# Recognizing a Knr4/Smi1-like Domain: A Three-Helix Minibinder Case Study

The target is a bacterial Knr4/Smi1-like domain-containing protein.

Target sequence: MDEFWTNSKYFTGPPLRDGMVQEAEALLGYKLPASYIALLQSRNGGTPIRDCFPTTTPTLWAKDHIALSGIRGVGGEWGIDSASLGSIPMIQEWGYPNIGIVIGECPSAGHDAVMLDYSLCGASGEPRVVHVETECSPLQVTFLASNFQSFINGLVSSDVYAAEV

Starting binder sequence: SEAKEFAEFLISKLRIHKFYVYRFSIEELGRRFLKEIKRFIPLTEEEAKELFEYIKRLLEEVYNS

Backbone model:
Amino acid sequence: MDEFWTNSKYFTGPPLRDGMVQEAEALLGYKLPASYIALLQSRNGGTPIRDCFPTTTPTLWAKDHIALSGIRGVGGEWGIDSASLGSIPMIQEWGYPNIGIVIGECPSAGHDAVMLDYSLCGASGEPRVVHVETECSPLQVTFLASNFQSFINGLVSSDVYAAEV
Amino acid sequence: SEAKEFAEFLISKLRIHKFYVYRFSIEELGRRFLKEIKRFIPLTEEEAKELFEYIKRLLEEVYNS
Repeated sequence: MDEFWTNSKYFTGPPLRDGMVQEAEALLGYKLPASYIALLQSRNGGTPIRDCFPTTTPTLWAKDHIALSGIRGVGGEWGIDSASLGSIPMIQEWGYPNIGIVIGECPSAGHDAVMLDYSLCGASGEPRVVHVETECSPLQVTFLASNFQSFINGLVSSDVYAAEV
Repeated sequence: SEAKEFAEFLISKLRIHKFYVYRFSIEELGRRFLKEIKRFIPLTEEEAKELFEYIKRLLEEVYNS
């Protein structure tokens, strides 16, 4: 099994401890996926080694994929529940749709992101994972995976796309 | 500085696939990255002006590579 996280310091919060998940769920109003919580046990947010995800339709990033700069954790300054930097201000101030949780950062200076989308399953359900672009009207939402586990399993190295330069 | 390092981190992802860089002028993209970094790192007006010029130099390197 290969490591998931790089050694980068960005987007990493303090070690996940008891109560942090429950506090985030209460604040955000959604049940977090078990696979997301399990992932955060090894590192509470950070940059995945495999930082791209294939798409079947073009995105602002590329014709056939998106890229991540990070996956957010829970708690602390960088977490999904951060009052200043978290999912709620991204939705309220940066134009992301109110469908769930902004969980993934993309290297576009805030103009696309990866979201957990609860709009089809309700706040206590298993959300799908989507990519959202805010430079479009209406917003462009691109399906990535049916659940968070499938999303992280489907991540690929940017080396897959390097030959397209 | 911490802000320059963060800029380098964010912009390094663009070197693999330059599609996003070509959609914008360097000036416009520089303003977008400055805005993003200022969310995470407080800067004085003078520091922000210096960082903006640095970001533009980083983006020029990506554009020309």

Every structure and every binding effect described here is a computer prediction; none has been measured in a laboratory.

## Helix 1 and the residues across from it

The starting design is the baseline. The candidate combines F9A and Y20H. F9, on binder helix 1, rests against the target's loop residues Y10 and F11. Y20, on helix 2, lies along L60, W61 and S108 of the target, and its side chain hydrogen-bonds to the backbone of S108. With both changes made, the candidate is predicted to bind worse, so the baseline stays. Neither new side chain can be placed reliably. Alanine offers far less surface than phenylalanine, and histidine is smaller than tyrosine, so lost aromatic packing is a likely cause, though the two changes cannot be separated.

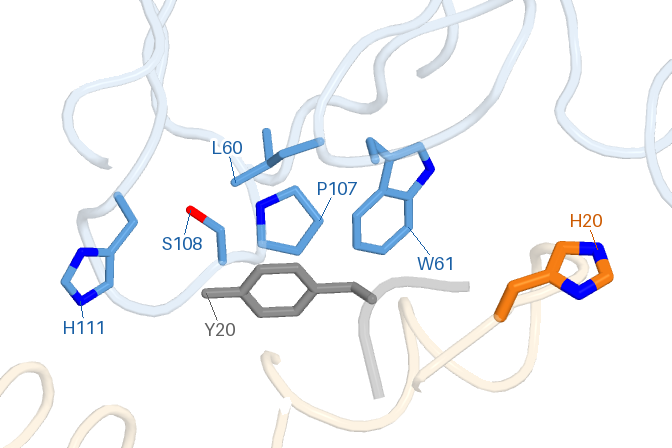
Y20H, with the old side chain in gray, the new one in orange and target residues L60, W61, P107, S108 and H111 in blue, the variant laid onto the earlier design's pose. Here and below, any dashes link polar atoms that lie close in one sampled model; only those that persist from model to model count as bonds in the text.

The next candidate carries F6I and R32N. F6, on helix 1, touches the target's Y10 and W78. R32, on helix 3, sits beside H111, hydrogen-bonds to it and forms a salt bridge with the target's E135. Computed binding goes down, and the baseline is kept. The model gives no dependable position for either replacement. Asparagine is neutral and cannot pair with E135 as arginine does, while isoleucine lacks an aromatic ring. Either loss could contribute.

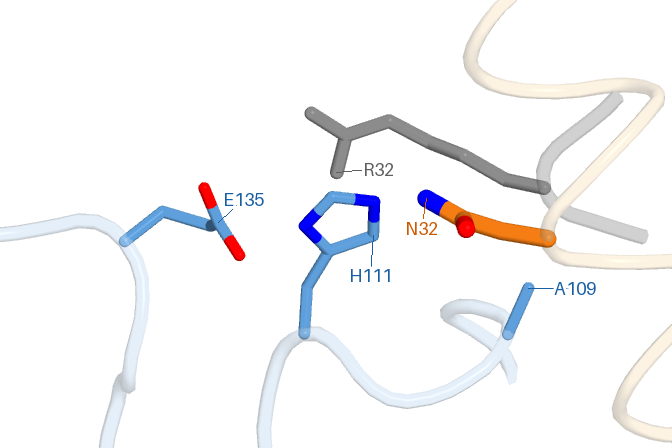
R32N, shown with target residues A109, H111 and E135.

## Helix 3 over W78 and W94

F40H is a single change on helix 3. The phenylalanine nestles among F11, W78 and L85 of the target, a largely hydrophobic patch. The candidate scores level with the baseline, which therefore remains in place. Where the histidine settles is uncertain. It is more polar than phenylalanine but still aromatic, which may be why the exchange costs little in the prediction.

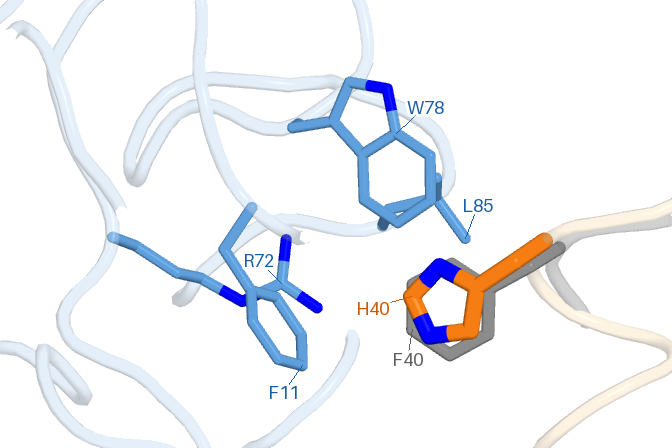
F40H, shown with target residues F11, R72, W78 and L85.

Here F9Y on helix 1 is joined by R39I on helix 3. F9 meets the target's Y10 and F11, as before. R39 stretches over M90 and W94 of the target, although it also lies close to R72, which carries the same charge. This candidate is expected to be a weaker binder and is set aside. No trustworthy contacts emerge for Y9 or I39. Isoleucine removes the charge clash with R72 but is also shorter than arginine, so reduced reach over M90 and W94 may matter more. The tyrosine could equally be involved.

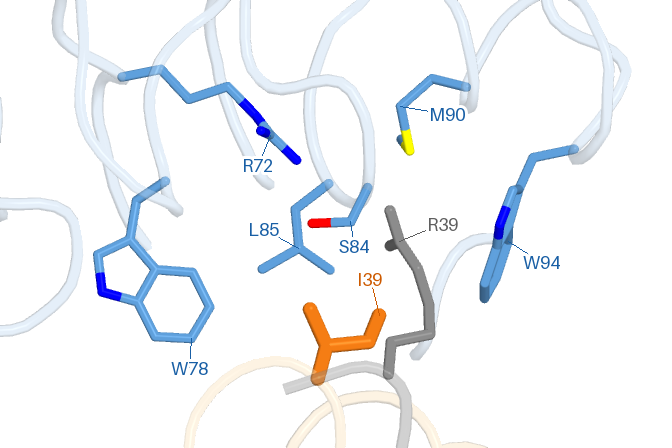
R39I, shown with target residues R72, W78, S84, L85, M90 and W94.

F9L is now paired with E36R. F9 still faces Y10 and F11. E36, on helix 3, rests against the target's A109 and lies near E105, a strand residue of like charge. The candidate scores below the baseline, which is unchanged. Both new side chains are left without a firm placement. On charge alone, an arginine near E105 would be expected to help, so the contacts do not explain the result. The loss of the aromatic ring at position 9 is one possible cost.

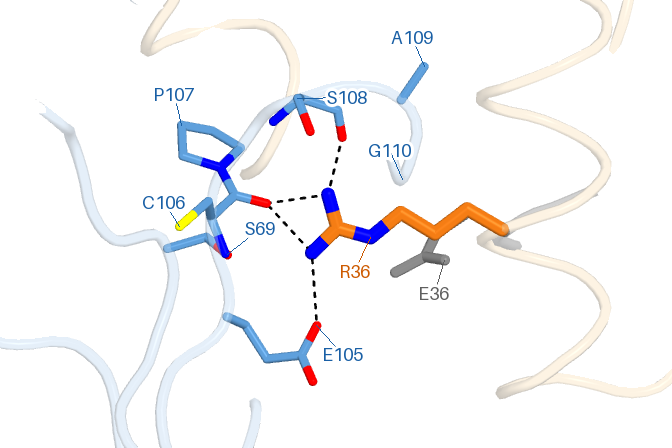
E36R, shown with target residues S69, E105, C106, P107, S108, A109 and G110.

R39Q changes position 39 by itself. In the baseline, R39 covers the target's M90 and W94 while tolerating the nearby like charge of R72. Predicted affinity decreases, and the arginine stays. The glutamine's position is not resolved with confidence. It is neutral, so it avoids the clash with R72, but it is shorter than arginine. The likelier explanation is that arginine's length is useful over M90 and W94.

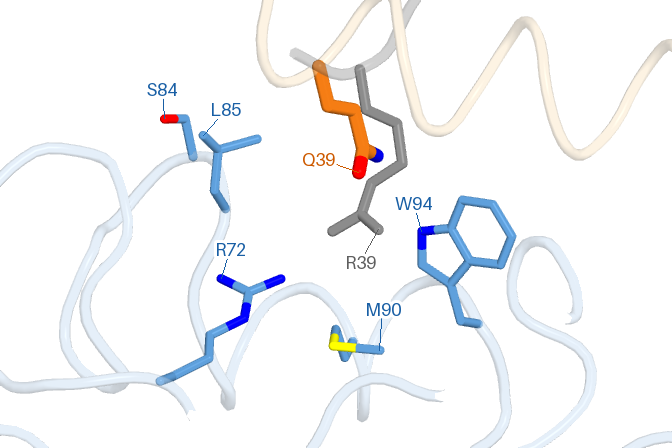
R39Q, shown with target residues R72, S84, L85, M90 and W94.

## The loop between helices 1 and 2, and its surroundings

I16G falls in the loop joining helices 1 and 2. I16 leans on the target's S158, a small polar residue. The candidate is predicted to bind better than the baseline and becomes the new baseline. G16 makes only slight contact with E164 and V165 of the target. Nearby, F19 gains contact with K63, while H17 gives up its contact with H65. A plausible reading is that a bulky hydrophobic side chain gains little beside S158, and that its removal lets the surroundings settle differently.

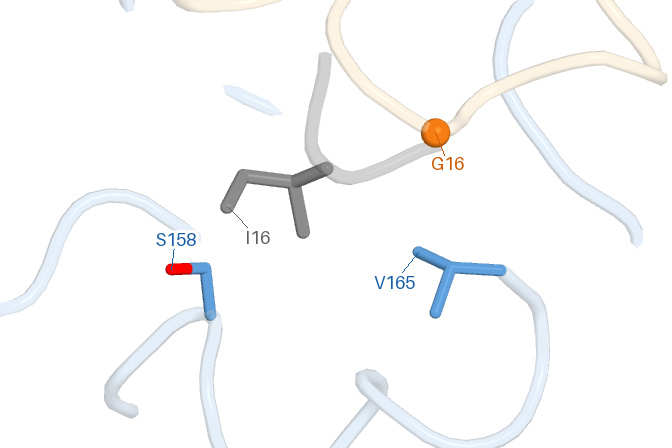
I16G, shown with target residues S158 and V165.

F6Y and F9E come next, both on helix 1. In the current baseline, F6 touches the target's Y10, F11 and W78, and its own backbone hydrogen-bonds to Y10. F9 is set among Y10, F11, T47 and S69. With the pair of changes, computed binding falls, and G16's design remains the baseline. The prediction settles on no clear arrangement for Y6 or E9. Glutamate brings a negative charge to a site lined partly by aromatic rings, a probable penalty, but the tyrosine may share the blame.

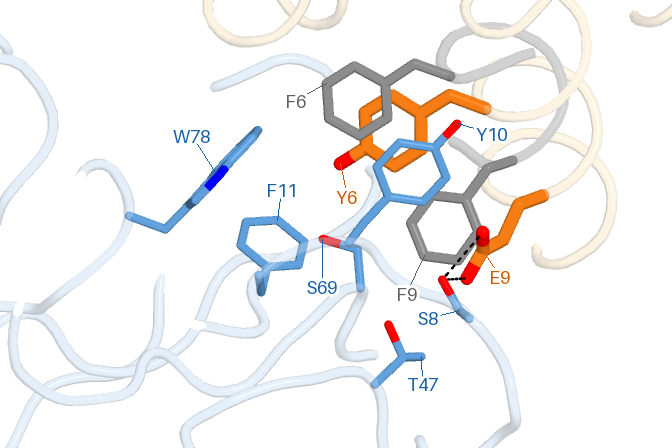
F9E and F6Y, shown with target residues S8, Y10, F11, T47, S69 and W78.

G16L returns to the loop. The glycine only grazes E164 and V165 of the target. The leucine version is expected to be a weaker binder, so the glycine is retained. The new side chain has no reliable pose. Leucine, like the original isoleucine, is large and hydrophobic, and this part of the interface appears to prefer something small.

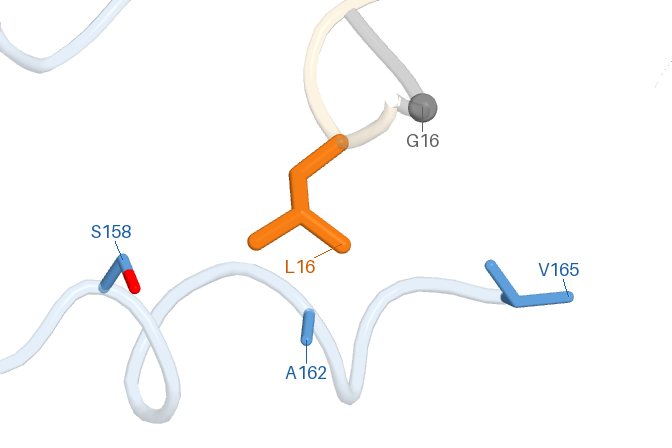
G16L, shown with target residues S158, A162 and V165.

## The charged and aromatic flanks

F9M on helix 1 is combined with R23W on helix 2. F9 contacts Y10, F11, T47 and S69 of the target. R23 lies against L60, and its side chain hydrogen-bonds to the backbone of T59 and L60. The candidate is predicted to bind worse and is not carried forward. Neither methionine nor tryptophan is placed with certainty. Loss of the arginine's hydrogen bonds is one likely cost and loss of the aromatic ring at position 9 another; the pair does not tell them apart.

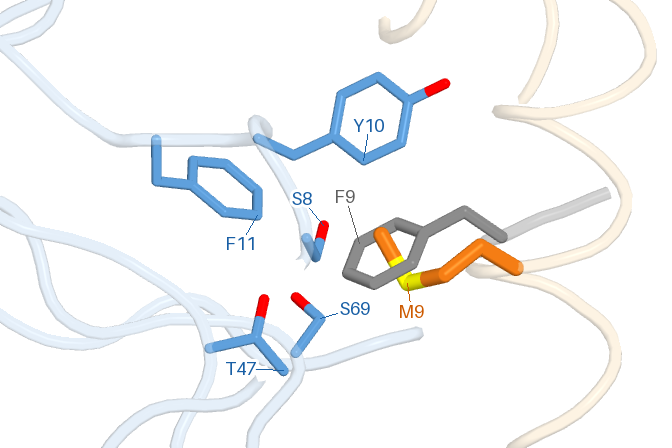
F9M, shown with target residues S8, Y10, F11, T47 and S69.

E5D is a small change near the start of helix 1. E5 makes light contact with the target's K9 and Y10. Predicted affinity increases, and the design with D5 is the baseline from here. The aspartate keeps the negative charge on a shorter side chain and still brushes Y10, but no longer K9. These contacts do not explain the gain.

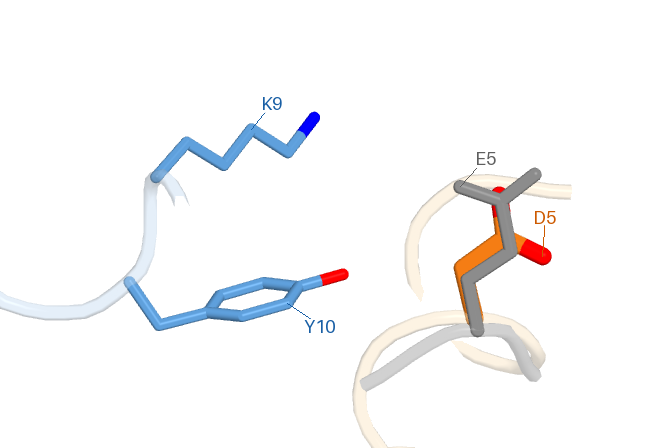
E5D, shown with target residues K9 and Y10.

K13T on helix 1 and R32H on helix 3 are made together. K13 forms a salt bridge with the target's D51 and rests on P107. R32 contacts H111, hydrogen-bonds to it and pairs with E135. The candidate scores far below the baseline, which stays as it was. T13 still meets P107, and H32 still touches and hydrogen-bonds to H111 while adding A109. F24 gains contact with H111, but F19 loses K63. Both salt bridges are gone, and the small threonine offers little packing in return, which probably accounts for some of the drop.

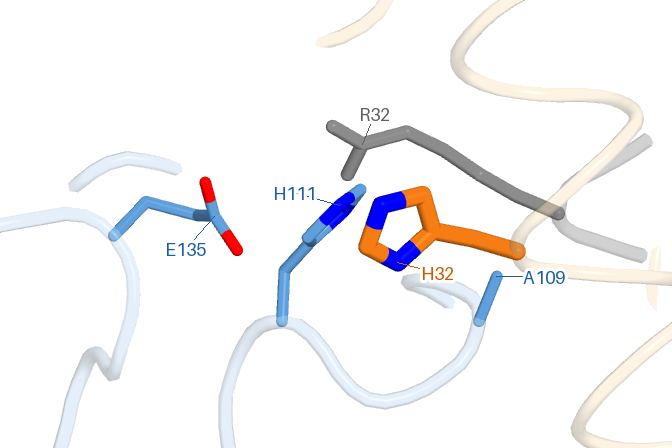
R32H, shown with target residues A109, H111 and E135.

E2I and F33M sit on helices 1 and 3. E2 has only a glancing contact with the target's Y10, whereas F33 lies against A109. Computed binding drops sharply, and both original residues are kept. The model does not settle where either new side chain goes. Such modest starting contacts do not account for so large a loss, and the two changes cannot be told apart.

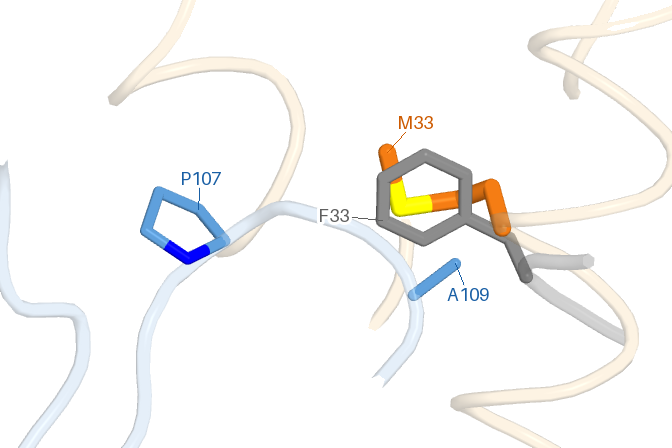
F33M, shown with target residues P107 and A109.

## Position 19 and the W61 loop

F19G removes the side chain of a helix 2 residue that reaches L60, W61, A62, K63 and V165 of the target. The candidate is predicted to bind worse than the baseline, so F19 stays. G19 holds no lasting contact with the target. The simplest inference is that the lost hydrophobic, aromatic surface was doing useful work.

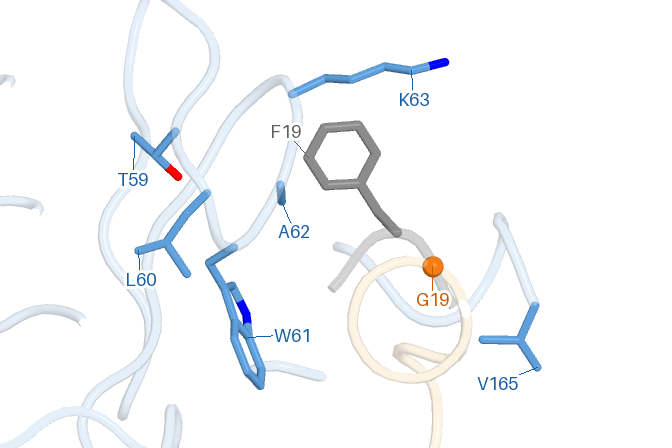
F19G, shown with target residues T59, L60, W61, A62, K63 and V165.

F19S places a small polar side chain at the same position, where the phenylalanine makes the contacts just described. This candidate, too, is expected to be a weaker binder, and the baseline holds. S19 touches the target's E164 and hydrogen-bonds to it, but the contacts with the W61 loop disappear. One polar interaction seems a poor exchange for that broad packing.

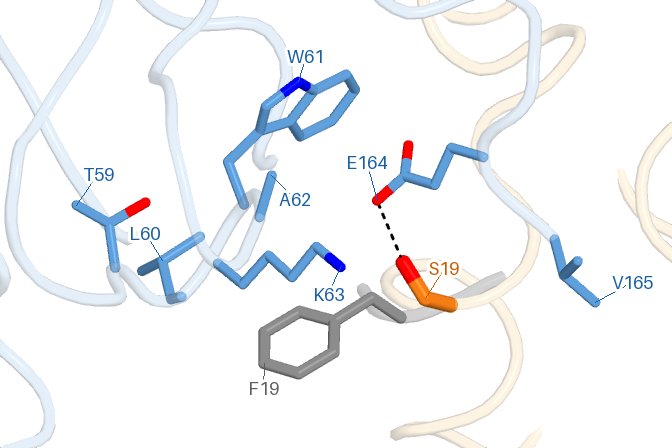
F19S, shown with target residues T59, L60, W61, A62, K63, E164 and V165.

## Positions 13 and 36 around P107 to G110

K13F on helix 1 is paired with E36W on helix 3. K13 has its salt bridge with the target's D51 and its contact with P107. E36 touches A109 and sits near the like-charged E105. The candidate scores far above the baseline and replaces it. F13 now lies against T47, S69 and P107, while W36 covers M90, W94, A109 and G110. There are costs: the salt bridge to D51 goes, F9 loses T47, and R39 loses its side chain's hydrogen bond to the backbone of L85. The added aromatic packing probably outweighs them, but the pair does not show how much each change contributes.

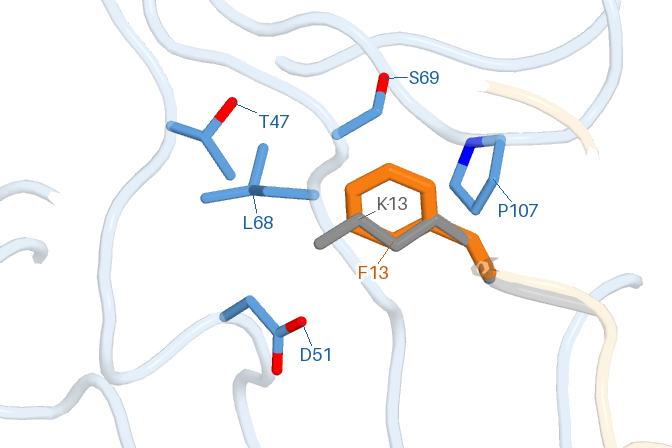
K13F, shown with target residues T47, D51, L68, S69 and P107.

## The finished interface

The overall best design carries E5D, K13F, I16G and E36W, and its predicted affinity is far above that of the starting design.

Final binder sequence: SEAKDFAEFLISFLRGHKFYVYRFSIEELGRRFLKWIKRFIPLTEEEAKELFEYIKRLLEEVYNS

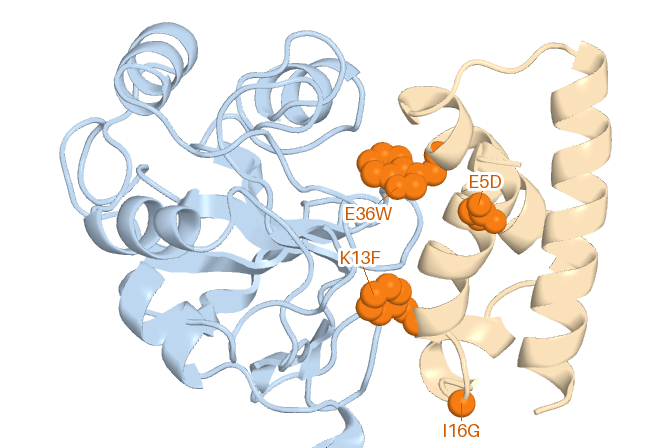
The whole final complex, with the target in pale blue, the binder in pale orange and the side chains that differ from the start as orange spheres.

## What this target wants from a binder

The predictions favor a broad aromatic surface, supported by a few well-placed charges. The clearest case is position 19, where a large aromatic side chain should cover the target's L60 to K63 loop; glycine and serine each weaken predicted binding on their own. F6, F9 and F40 address the patch around Y10, F11 and W78. Every candidate that alters F6 or F9 is predicted to be worse, but always alongside another change, so keeping them is sensible rather than proven. Position 40 appears to tolerate histidine.

Positions 13 and 36 favor broad aromatics, phenylalanine toward T47, S69 and P107 and tryptophan toward M90, W94, A109 and G110, though this rests on a joint change. Arginine suits position 39 despite its nearness to R72, since glutamine alone is predicted to be worse. Arginine at 32, facing E135, and at 23, facing the backbone of L60, also looks worth keeping, as do Y20 and F33, but the evidence for these four comes only from paired changes.

In the loop, position 16 should stay small: glycine is favored over both isoleucine and leucine. Aspartate is favored over glutamate at position 5, for reasons the contacts leave open. What the predictions advise against is trimming the aromatic at position 19, placing bulk at position 16, or assuming that relieving a like-charge contact will by itself improve binding.